# Tuning a nanobody against the phosphocarrier protein HPr

The binder covers a largely helical face of the phosphocarrier protein HPr from a Planctomycetota bacterium, along with neighbouring loops. Charged side chains border a hydrophobic patch on this surface. All structures and outcomes here come from computation, and none from experiment.

The target sequence: MELRRTVHVVNEQGLHARPCHAVVAMALEYLAELSVCHGEYQVNGKSILSLMTLNAPQGTELLLVASGADAAQLLDVLEDLFRAGFAIGES

The starting nanobody: QVQLVESGGGLVQPGGSLRLSCAASGIDFSSSYPGWYRQAPGKQRELVARSLISGSTSYADSVKGRFTISRDNDKSTVYLQMNSLKPEDTAVYYCNILALLGSDYSILSSWGQGTQVTVSS

Predicted starting complex, target first:
Amino acid sequence: MELRRTVHVVNEQGLHARPCHAVVAMALEYLAELSVCHGEYQVNGKSILSLMTLNAPQGTELLLVASGADAAQLLDVLEDLFRAGFAIGES
Amino acid sequence: QVQLVESGGGLVQPGGSLRLSCAASGIDFSSSYPGWYRQAPGKQRELVARSLISGSTSYADSVKGRFTISRDNDKSTVYLQMNSLKPEDTAVYYCNILALLGSDYSILSSWGQGTQVTVSS
Repeated sequence: MELRRTVHVVNEQGLHARPCHAVVAMALEYLAELSVCHGEYQVNGKSILSLMTLNAPQGTELLLVASGADAAQLLDVLEDLFRAGFAIGES
Repeated sequence: QVQLVESGGGLVQPGGSLRLSCAASGIDFSSSYPGWYRQAPGKQRELVARSLISGSTSYADSVKGRFTISRDNDKSTVYLQMNSLKPEDTAVYYCNILALLGSDYSILSSWGQGTQVTVSS
């Protein structure tokens, strides 16, 4: 039921407002519920304000937890986004 | 403005193959996540496949091993190769493209008109 995926914050400025917006905007395109965990601290992955409370700098390991019909696909796209360091729009 | 033009649907016998195409204009295709959804009559629309920016692909379990998504960034086109088709694959197939806009990191979600795929003997 619940799926899990480890991701790393690789961009230099960390999980600041713009990456948080990207995570939420992408997650809202999926039906699955999303939580983002740093250790025991867990936040709603579809809330920009909640994600910003993680204050995750570069190098932070986060656990993505998703449940729902498209949970696996949501985790795939988010892992891709994190791996790219949120460097979207460059060709 | 974004325009998506789907093609390649049709009627095929079980075990047959079809290749869907979706040509996009008005977006930066190389920095987008093109994909395919399908909706059978009386069913909810479901995500079938999505092409990721890294070059990786994501599939629904029901189509793994039979369907292959691919993209040609030079032609701004995403394809879905459908092999070993089954009657349960009968649906309207929709192209969907998710584009992350670099200016404010918002998502532009665009949809095609749909193309019918019918698998029947």

Numbering is sequential along each chain, with no antibody scheme. The nanobody's CDR1 lies over the target's Met26, Val77 and C-terminal loop. CDR2 meets the helix carrying Asp76 and Asp80, while CDR3 follows the helix from Arg18 to Glu29. All mutations are in the binder. Each mutant is built on and compared with the reference, the best design so far, initially the starting nanobody.

## The CDR loops across both helices

Changing serine 30 to glycine and isoleucine 107 to tyrosine is expected to hurt. The binder's Ser30 only grazed the target. In CDR3, Tyr107 gains a hydrogen bond to the target's Glu29 but gives up isoleucine's contact with Met26, and the binder's Asp104 loses its backbone bond to the target's His21. The new bond apparently does not offset the other changes.

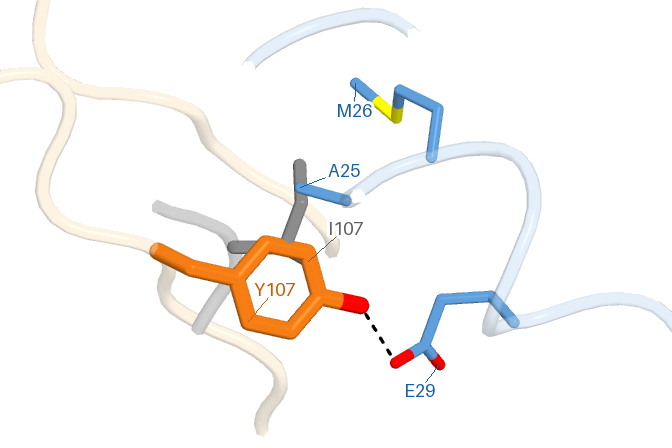
Isoleucine 107 to tyrosine near target Ala25, Met26 and Glu29, with the old side chain gray, the new one orange and target residues blue. Here and below, any dashes link polar atoms that lie close in one sampled model; the discussion ignores those that don't recur across predictions.

With tyrosine 33 to phenylalanine and leucine 98 to glutamine, the modelled interface deteriorates sharply. Phe33 keeps the ring against the target's Met26, Val77 and Asp80 and reaches Leu81, but has no hydroxyl to bond with Asp80. Gln98 stays against the target's Glu29 and bonds to Tyr30. Either the missing hydroxyl or the loss of a hydrophobic leucine could be responsible.

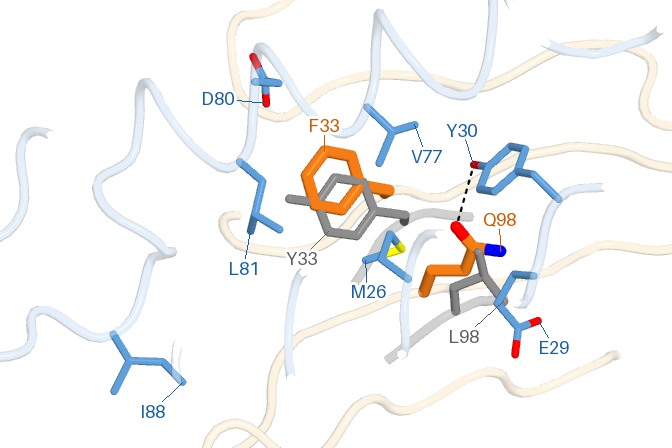
Tyrosine 33 to phenylalanine and leucine 98 to glutamine, with target Met26, Glu29, Tyr30 and Asp80.

Serine 54 to asparagine plus tyrosine 105 to isoleucine leaves the nanobody much less likely to bind, by the model. No reliable complex emerges. Ser54 had hydrogen-bonded to the target's Asp80, and Tyr105 had rested on Arg18 and Ala22. A longer amide may fit poorly at the first site, or a branched chain may be no substitute for a ring at the second.

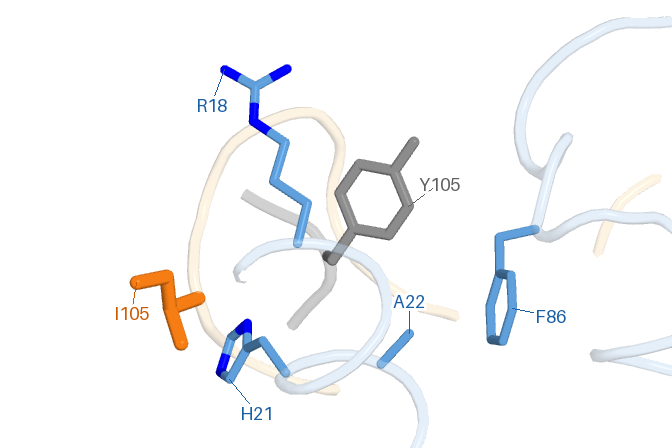
Tyrosine 105 to isoleucine, overlaid on the reference pose beside target Arg18, His21 and Ala22.

The mutant carrying serine 31 to tyrosine and serine 109 to tyrosine is expected to be a weaker binder. Tyr31 extends its contact from the target's Gly89 to Ala87 and Ile88. Tyr109 leans on the target's Glu29 without serine's hydrogen bond, and the binder's Ile107 slips off the target's Met26. Covering more surface does not guarantee a better fit.

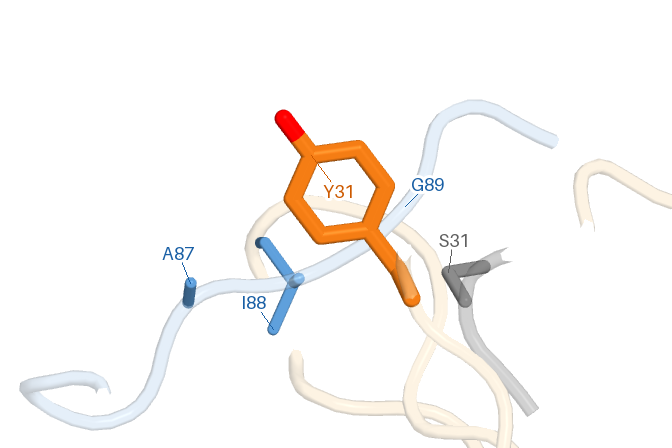
Serine 31 to tyrosine beside target Ala87, Ile88 and Gly89.

## CDR3 along the His21 helix

Tyrosine 105 to phenylalanine with isoleucine 107 to histidine leaves the modelled interface about as good as before. Phe105 still covers the target's Arg18 and Ala22, and now lies against His21 instead of bonding to it through the backbone. His107 trades the target's Met26 for a hydrogen bond to Glu29. Position 105 seems able to manage without its hydroxyl, and the reference stays unchanged.

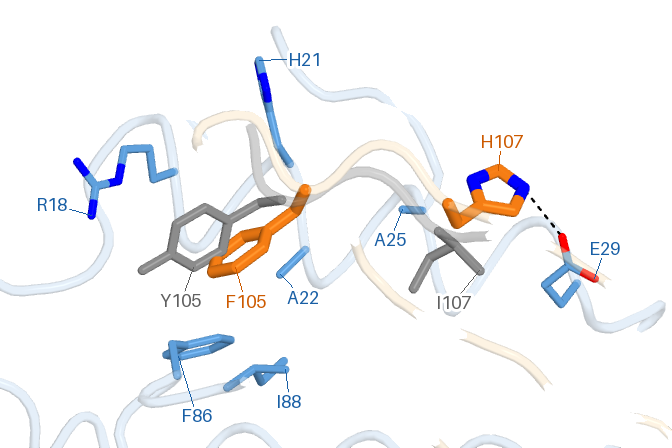
Tyrosine 105 to phenylalanine and isoleucine 107 to histidine, with target Arg18, His21, Ala25 and Glu29.

Combining leucine 100 to isoleucine with serine 106 to glycine is expected to help. Ile100 keeps the target's Ile88 and exchanges Ala22 for Met26, a good hydrophobic partner. Gly106 only skims the helix, while the binder's Tyr105 swaps its backbone bond to the target's His21 for a hydrogen bond to Glu90. Glycine's flexibility may let the loop settle differently. Both mutations enter the reference.

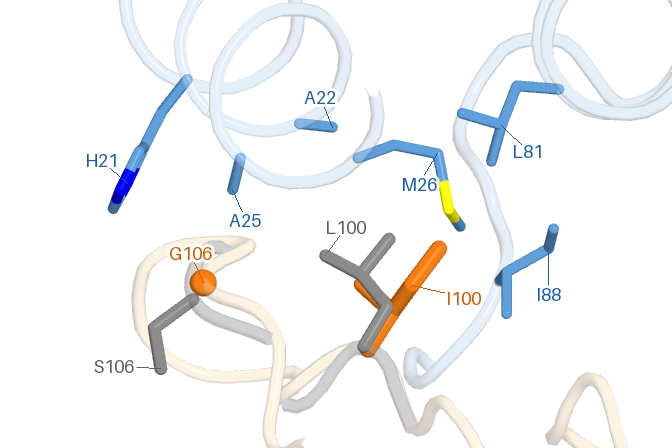
Leucine 100 to isoleucine and serine 106 to glycine, with target His21, Ala22, Met26 and Ile88.

After alanine 99 to lysine and glycine 102 to glutamate, the modelled interface improves. Position 99 has no lasting target contact in either form. Glu102 rests against the target's Gly89, which glycine merely brushed, and the binder's Tyr105 reaches the target's Ile88. Yet several contacts disappear, including the bond from the binder's Tyr33 to the target's Asp80, so contacts alone do not explain the gain. This mutant becomes the reference.

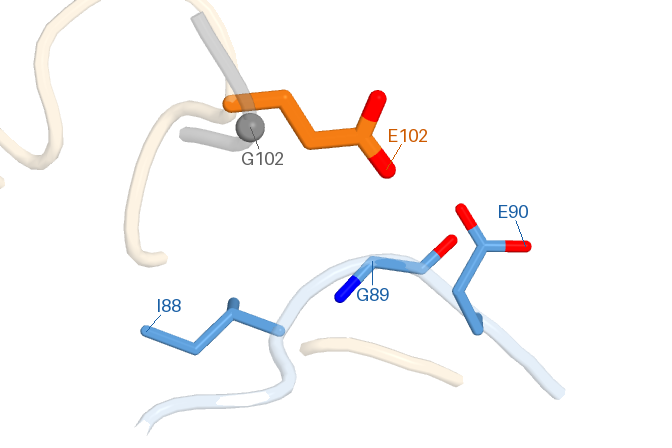
Glycine 102 to glutamate beside target Ile88, Gly89 and Glu90.

## CDR2 and its neighbouring loops

Tyrosine 33 to lysine together with serine 58 to tyrosine is expected to hurt badly. The model cannot place this mutant with confidence. Lysine brings a charge where a ring covered the target's hydrophobic Met26 and Val77, and a bulky tyrosine replaces the small serine that bonded to Asp76. Either could disrupt the fit.

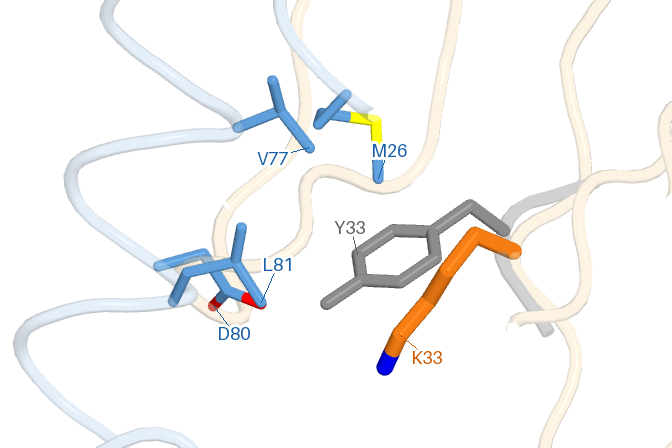
Tyrosine 33 to lysine, overlaid on the reference pose near target Met26, Val77, Asp80 and Leu81.

With tyrosine 59 to leucine and serine 103 to glycine, the nanobody is about as likely to bind, by the model. Position 59 hardly reaches the target's Gln73 either way. Position 103 bonds to the target's Arg18 through its backbone, which glycine does equally well. Neither side chain seems important, and the reference is kept.

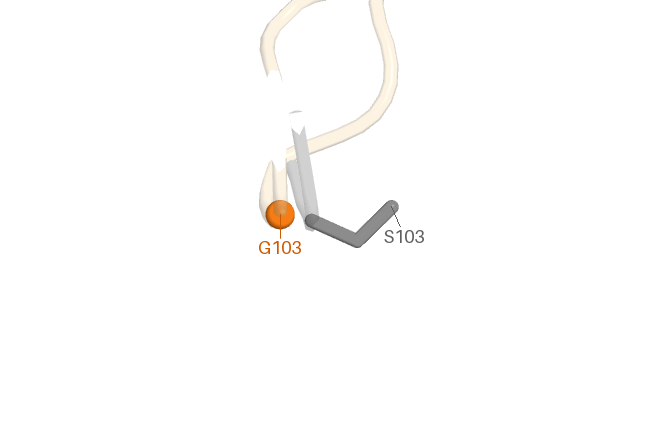
Serine 103 to glycine, with no target residue near enough to be drawn.

A mutant combining serine 30 to aspartate, leucine 52 to phenylalanine, isoleucine 100 to leucine and tyrosine 105 to phenylalanine is expected to be a stronger binder. Asp30 makes no stable contact. Phe52 lies on the same target residues as leucine did, Asp76, Val77 and Asp80, with a broader, flatter face. Leu100 adds the target's Ala22 to Met26, Leu81 and Ile88. Phe105 shifts toward the target's His21, keeping Arg18 but losing tyrosine's bond to the Phe86 backbone. Better nonpolar packing may outweigh the several hydrogen bonds lost, though no single mutation can be credited. All four pass into the reference.

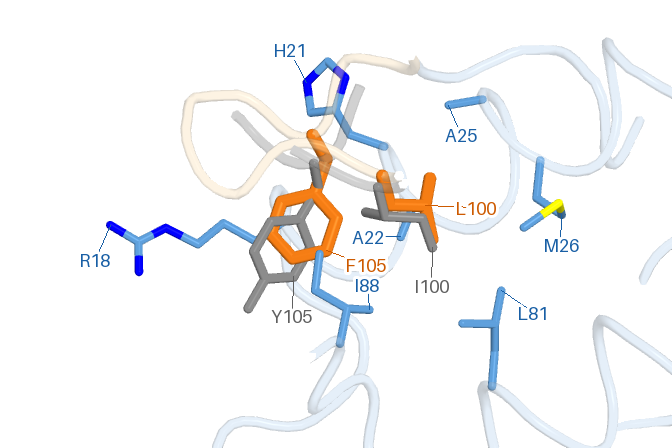
Tyrosine 105 to phenylalanine and isoleucine 100 to leucine, with target Arg18, His21, Ala22, Met26 and Ile88.

The modelled interface deteriorates greatly with phenylalanine 52 to leucine, serine 54 to alanine, lysine 99 to alanine and phenylalanine 105 to tyrosine. Leu52 keeps the same partners, Ala99 makes no contact, and Tyr105 moves from the target's His21 to Ala22. Ala54 can bond to the target's Asp80 only through its backbone, and the binder's Leu100 loses the target's Met26 and Leu81. Since the other three mutations restore earlier residues, the serine hydroxyl is a suspect, but its effect is not isolated.

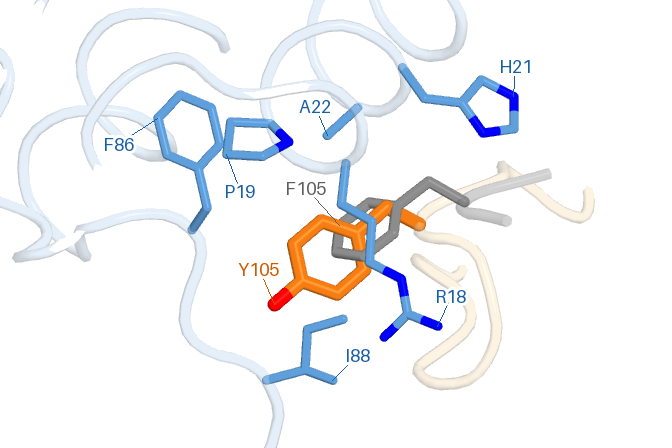
Phenylalanine 105 to tyrosine near target Arg18, His21 and Ala22.

Pairing phenylalanine 52 to glycine with isoleucine 107 to leucine is expected to give a much weaker binder. Gly52 leaves the target's Asp76 and Val77 and scarcely meets Asp80, while the binder's Ser58 loses its bond to Asp76. Leu107 loses the target's Met26, but so did histidine in a mutant that held level. The missing ring is therefore the likelier cause.

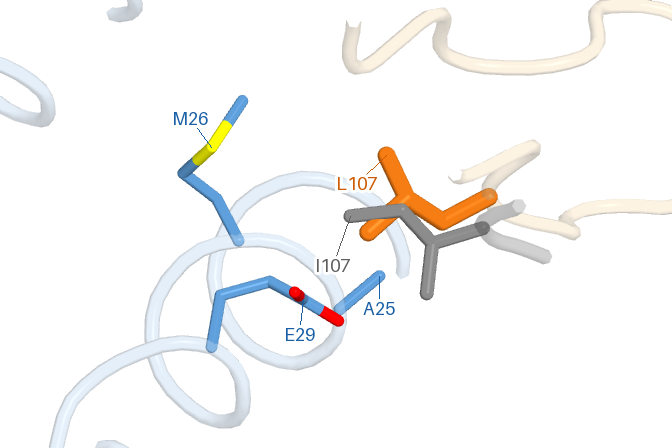
Isoleucine 107 to leucine beside target Ala25, Met26 and Glu29.

Phenylalanine 52 to alanine with leucine 100 to methionine is far less likely to bind, by the model. There is no dependable pose to inspect. Alanine, like glycine, is probably too small to cover the target's Val77, although flexible methionine may also fill the hollow between Ala22, Met26, Leu81 and Ile88 less well than leucine.

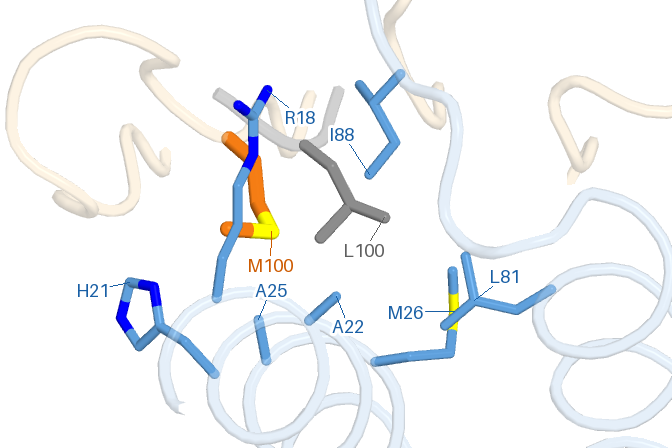
Leucine 100 to methionine among target Ala22, Met26, Leu81 and Ile88.

## Around the target's Met26 and Val77

Tyrosine 33 to arginine alongside glutamate 102 to glycine is expected to hurt severely. The complex cannot be modelled convincingly. Arginine could in principle pair with the target's Asp80, but it removes the ring from Met26 and Val77. Glycine also lacks the side chain with which Glu102 now rests on the target's Ile88.

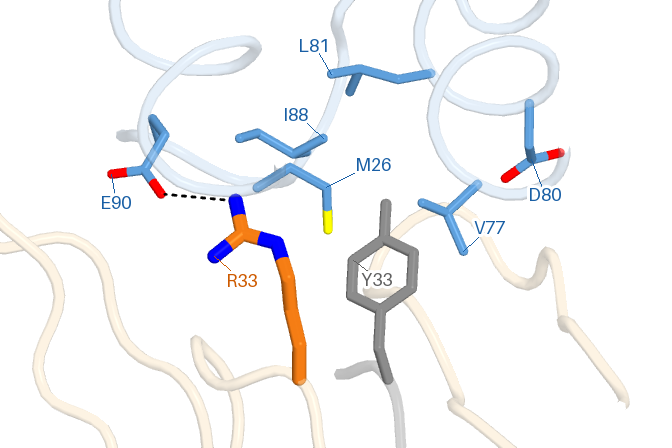
Tyrosine 33 to arginine near target Met26, Val77, Asp80 and Ile88.

When tyrosine 33 to arginine comes with phenylalanine 105 to tyrosine, the expected result is again a far weaker binder. No trustworthy pose appears. Earlier references carried both Tyr105 and Gly102, which points to the shared arginine. Together with the lysine mutant, this suggests that the hydrophobic site under binder position 33 rejects a positive charge.

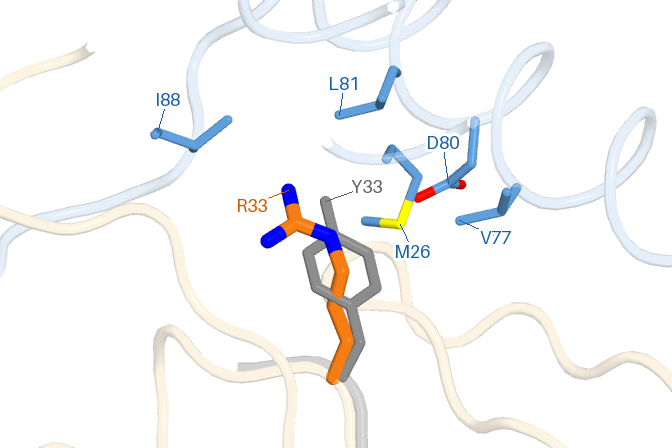
Tyrosine 33 to arginine, overlaid on the reference pose beside target Met26, Val77 and Asp80.

With tyrosine 33 to tryptophan and serine 58 to valine, the modelled interface deteriorates markedly. Trp33 keeps the target's Met26, bonds to Asp80 and trades Val77 for Leu81. Val58 has no hydroxyl for the target's Asp76. The binder's Leu47 and Arg50 also lose the target's Tyr30, so the larger ring or the missing bond may shift the whole nanobody.

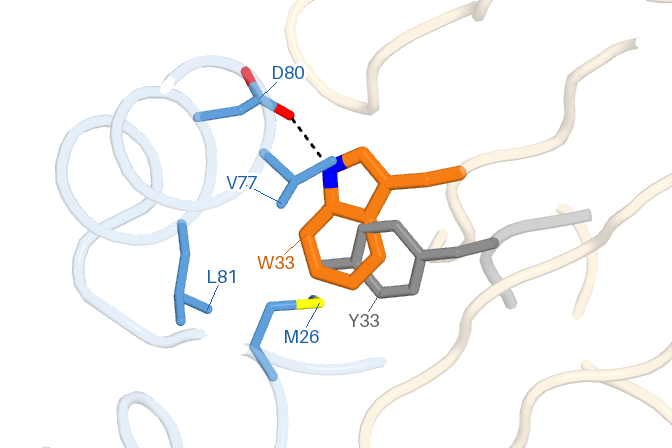
Tyrosine 33 to tryptophan among target Met26, Val77, Asp80 and Leu81.

Aspartate 28 to serine, serine 31 to aspartate, phenylalanine 52 to tryptophan and serine 109 to tyrosine together make binding much less likely, by the model. The binder's placement becomes uncertain. Of the replaced residues, only Phe52 made substantial contact, so tryptophan may be too bulky against the target's Val77 and Asp80. Asp31 also adds negative charge near the target's acidic C-terminal loop.

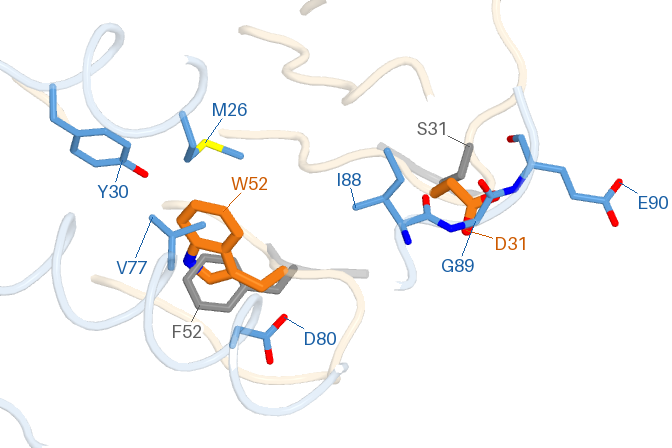
Phenylalanine 52 to tryptophan and serine 31 to aspartate, overlaid on the reference pose near target Val77, Asp80, Ile88 and Glu90.

Leucine 98 to arginine plus leucine 101 to valine is expected to hurt a great deal. The model finds no credible arrangement. Leu101 had no consistent target contact, whereas Leu98 lay against the target's Glu29. Arginine might seem a natural partner for glutamate, but this result and the earlier glutamine mutant hint that position 98 prefers a hydrophobic side chain.

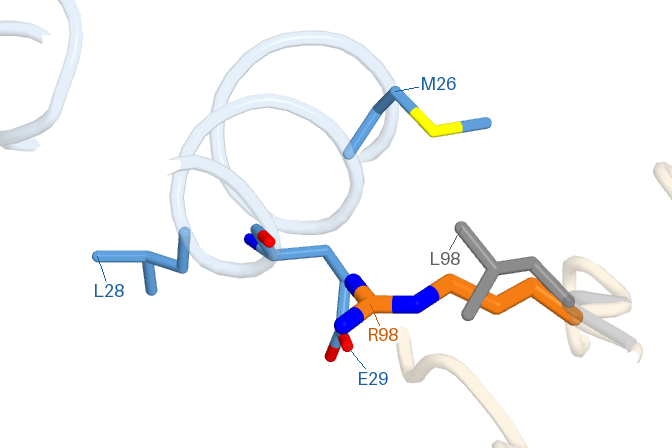
Leucine 98 to arginine, overlaid on the reference pose beside target Met26, Leu28 and Glu29.

## The whole interface

The best design is the last reference, which has a confidently modelled interface and is expected to be a much stronger binder than the start. It carries serine 30 to aspartate, leucine 52 to phenylalanine, alanine 99 to lysine, glycine 102 to glutamate, tyrosine 105 to phenylalanine and serine 106 to glycine, with position 100 back at leucine.

Its sequence: QVQLVESGGGLVQPGGSLRLSCAASGIDFDSSYPGWYRQAPGKQRELVARSFISGSTSYADSVKGRFTISRDNDKSTVYLQMNSLKPEDTAVYYCNILKLLESDFGILSSWGQGTQVTVSS

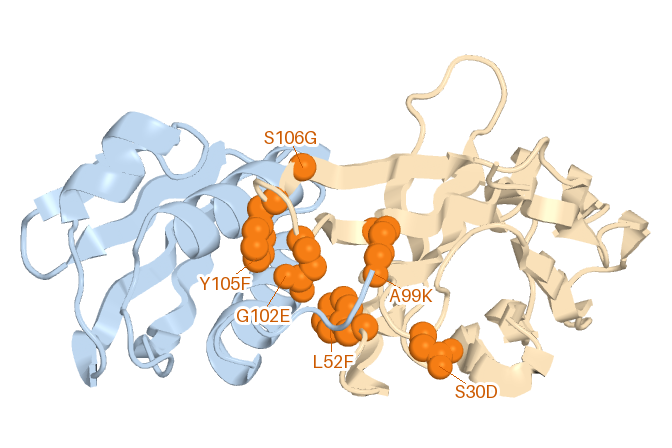
The final complex, with the target pale blue, the binder pale orange and side chains that differ from the start as orange spheres.

The predictions favor hydrophobic coverage of the target's central patch. That means binder Tyr33 on Met26 and Val77, Phe52 across Asp76, Val77 and Asp80, and Leu100 among Ala22, Met26, Leu81 and Ile88. Along the His21 helix, they favor a ring at binder position 105 against the target's Arg18 and His21, with Leu98 and Ile107 beside the target's Glu29. Small hydroxyl side chains, binder Ser54 and Ser58, suit the target's Asp80 and Asp76.

Because the mutations came in groups, the cautions are inferences. The predictions argue against replacing binder Tyr33, especially with a positive charge, against tiny or oversized residues at 52, against polar residues at 98, and against giving up the serines at 54 and 58.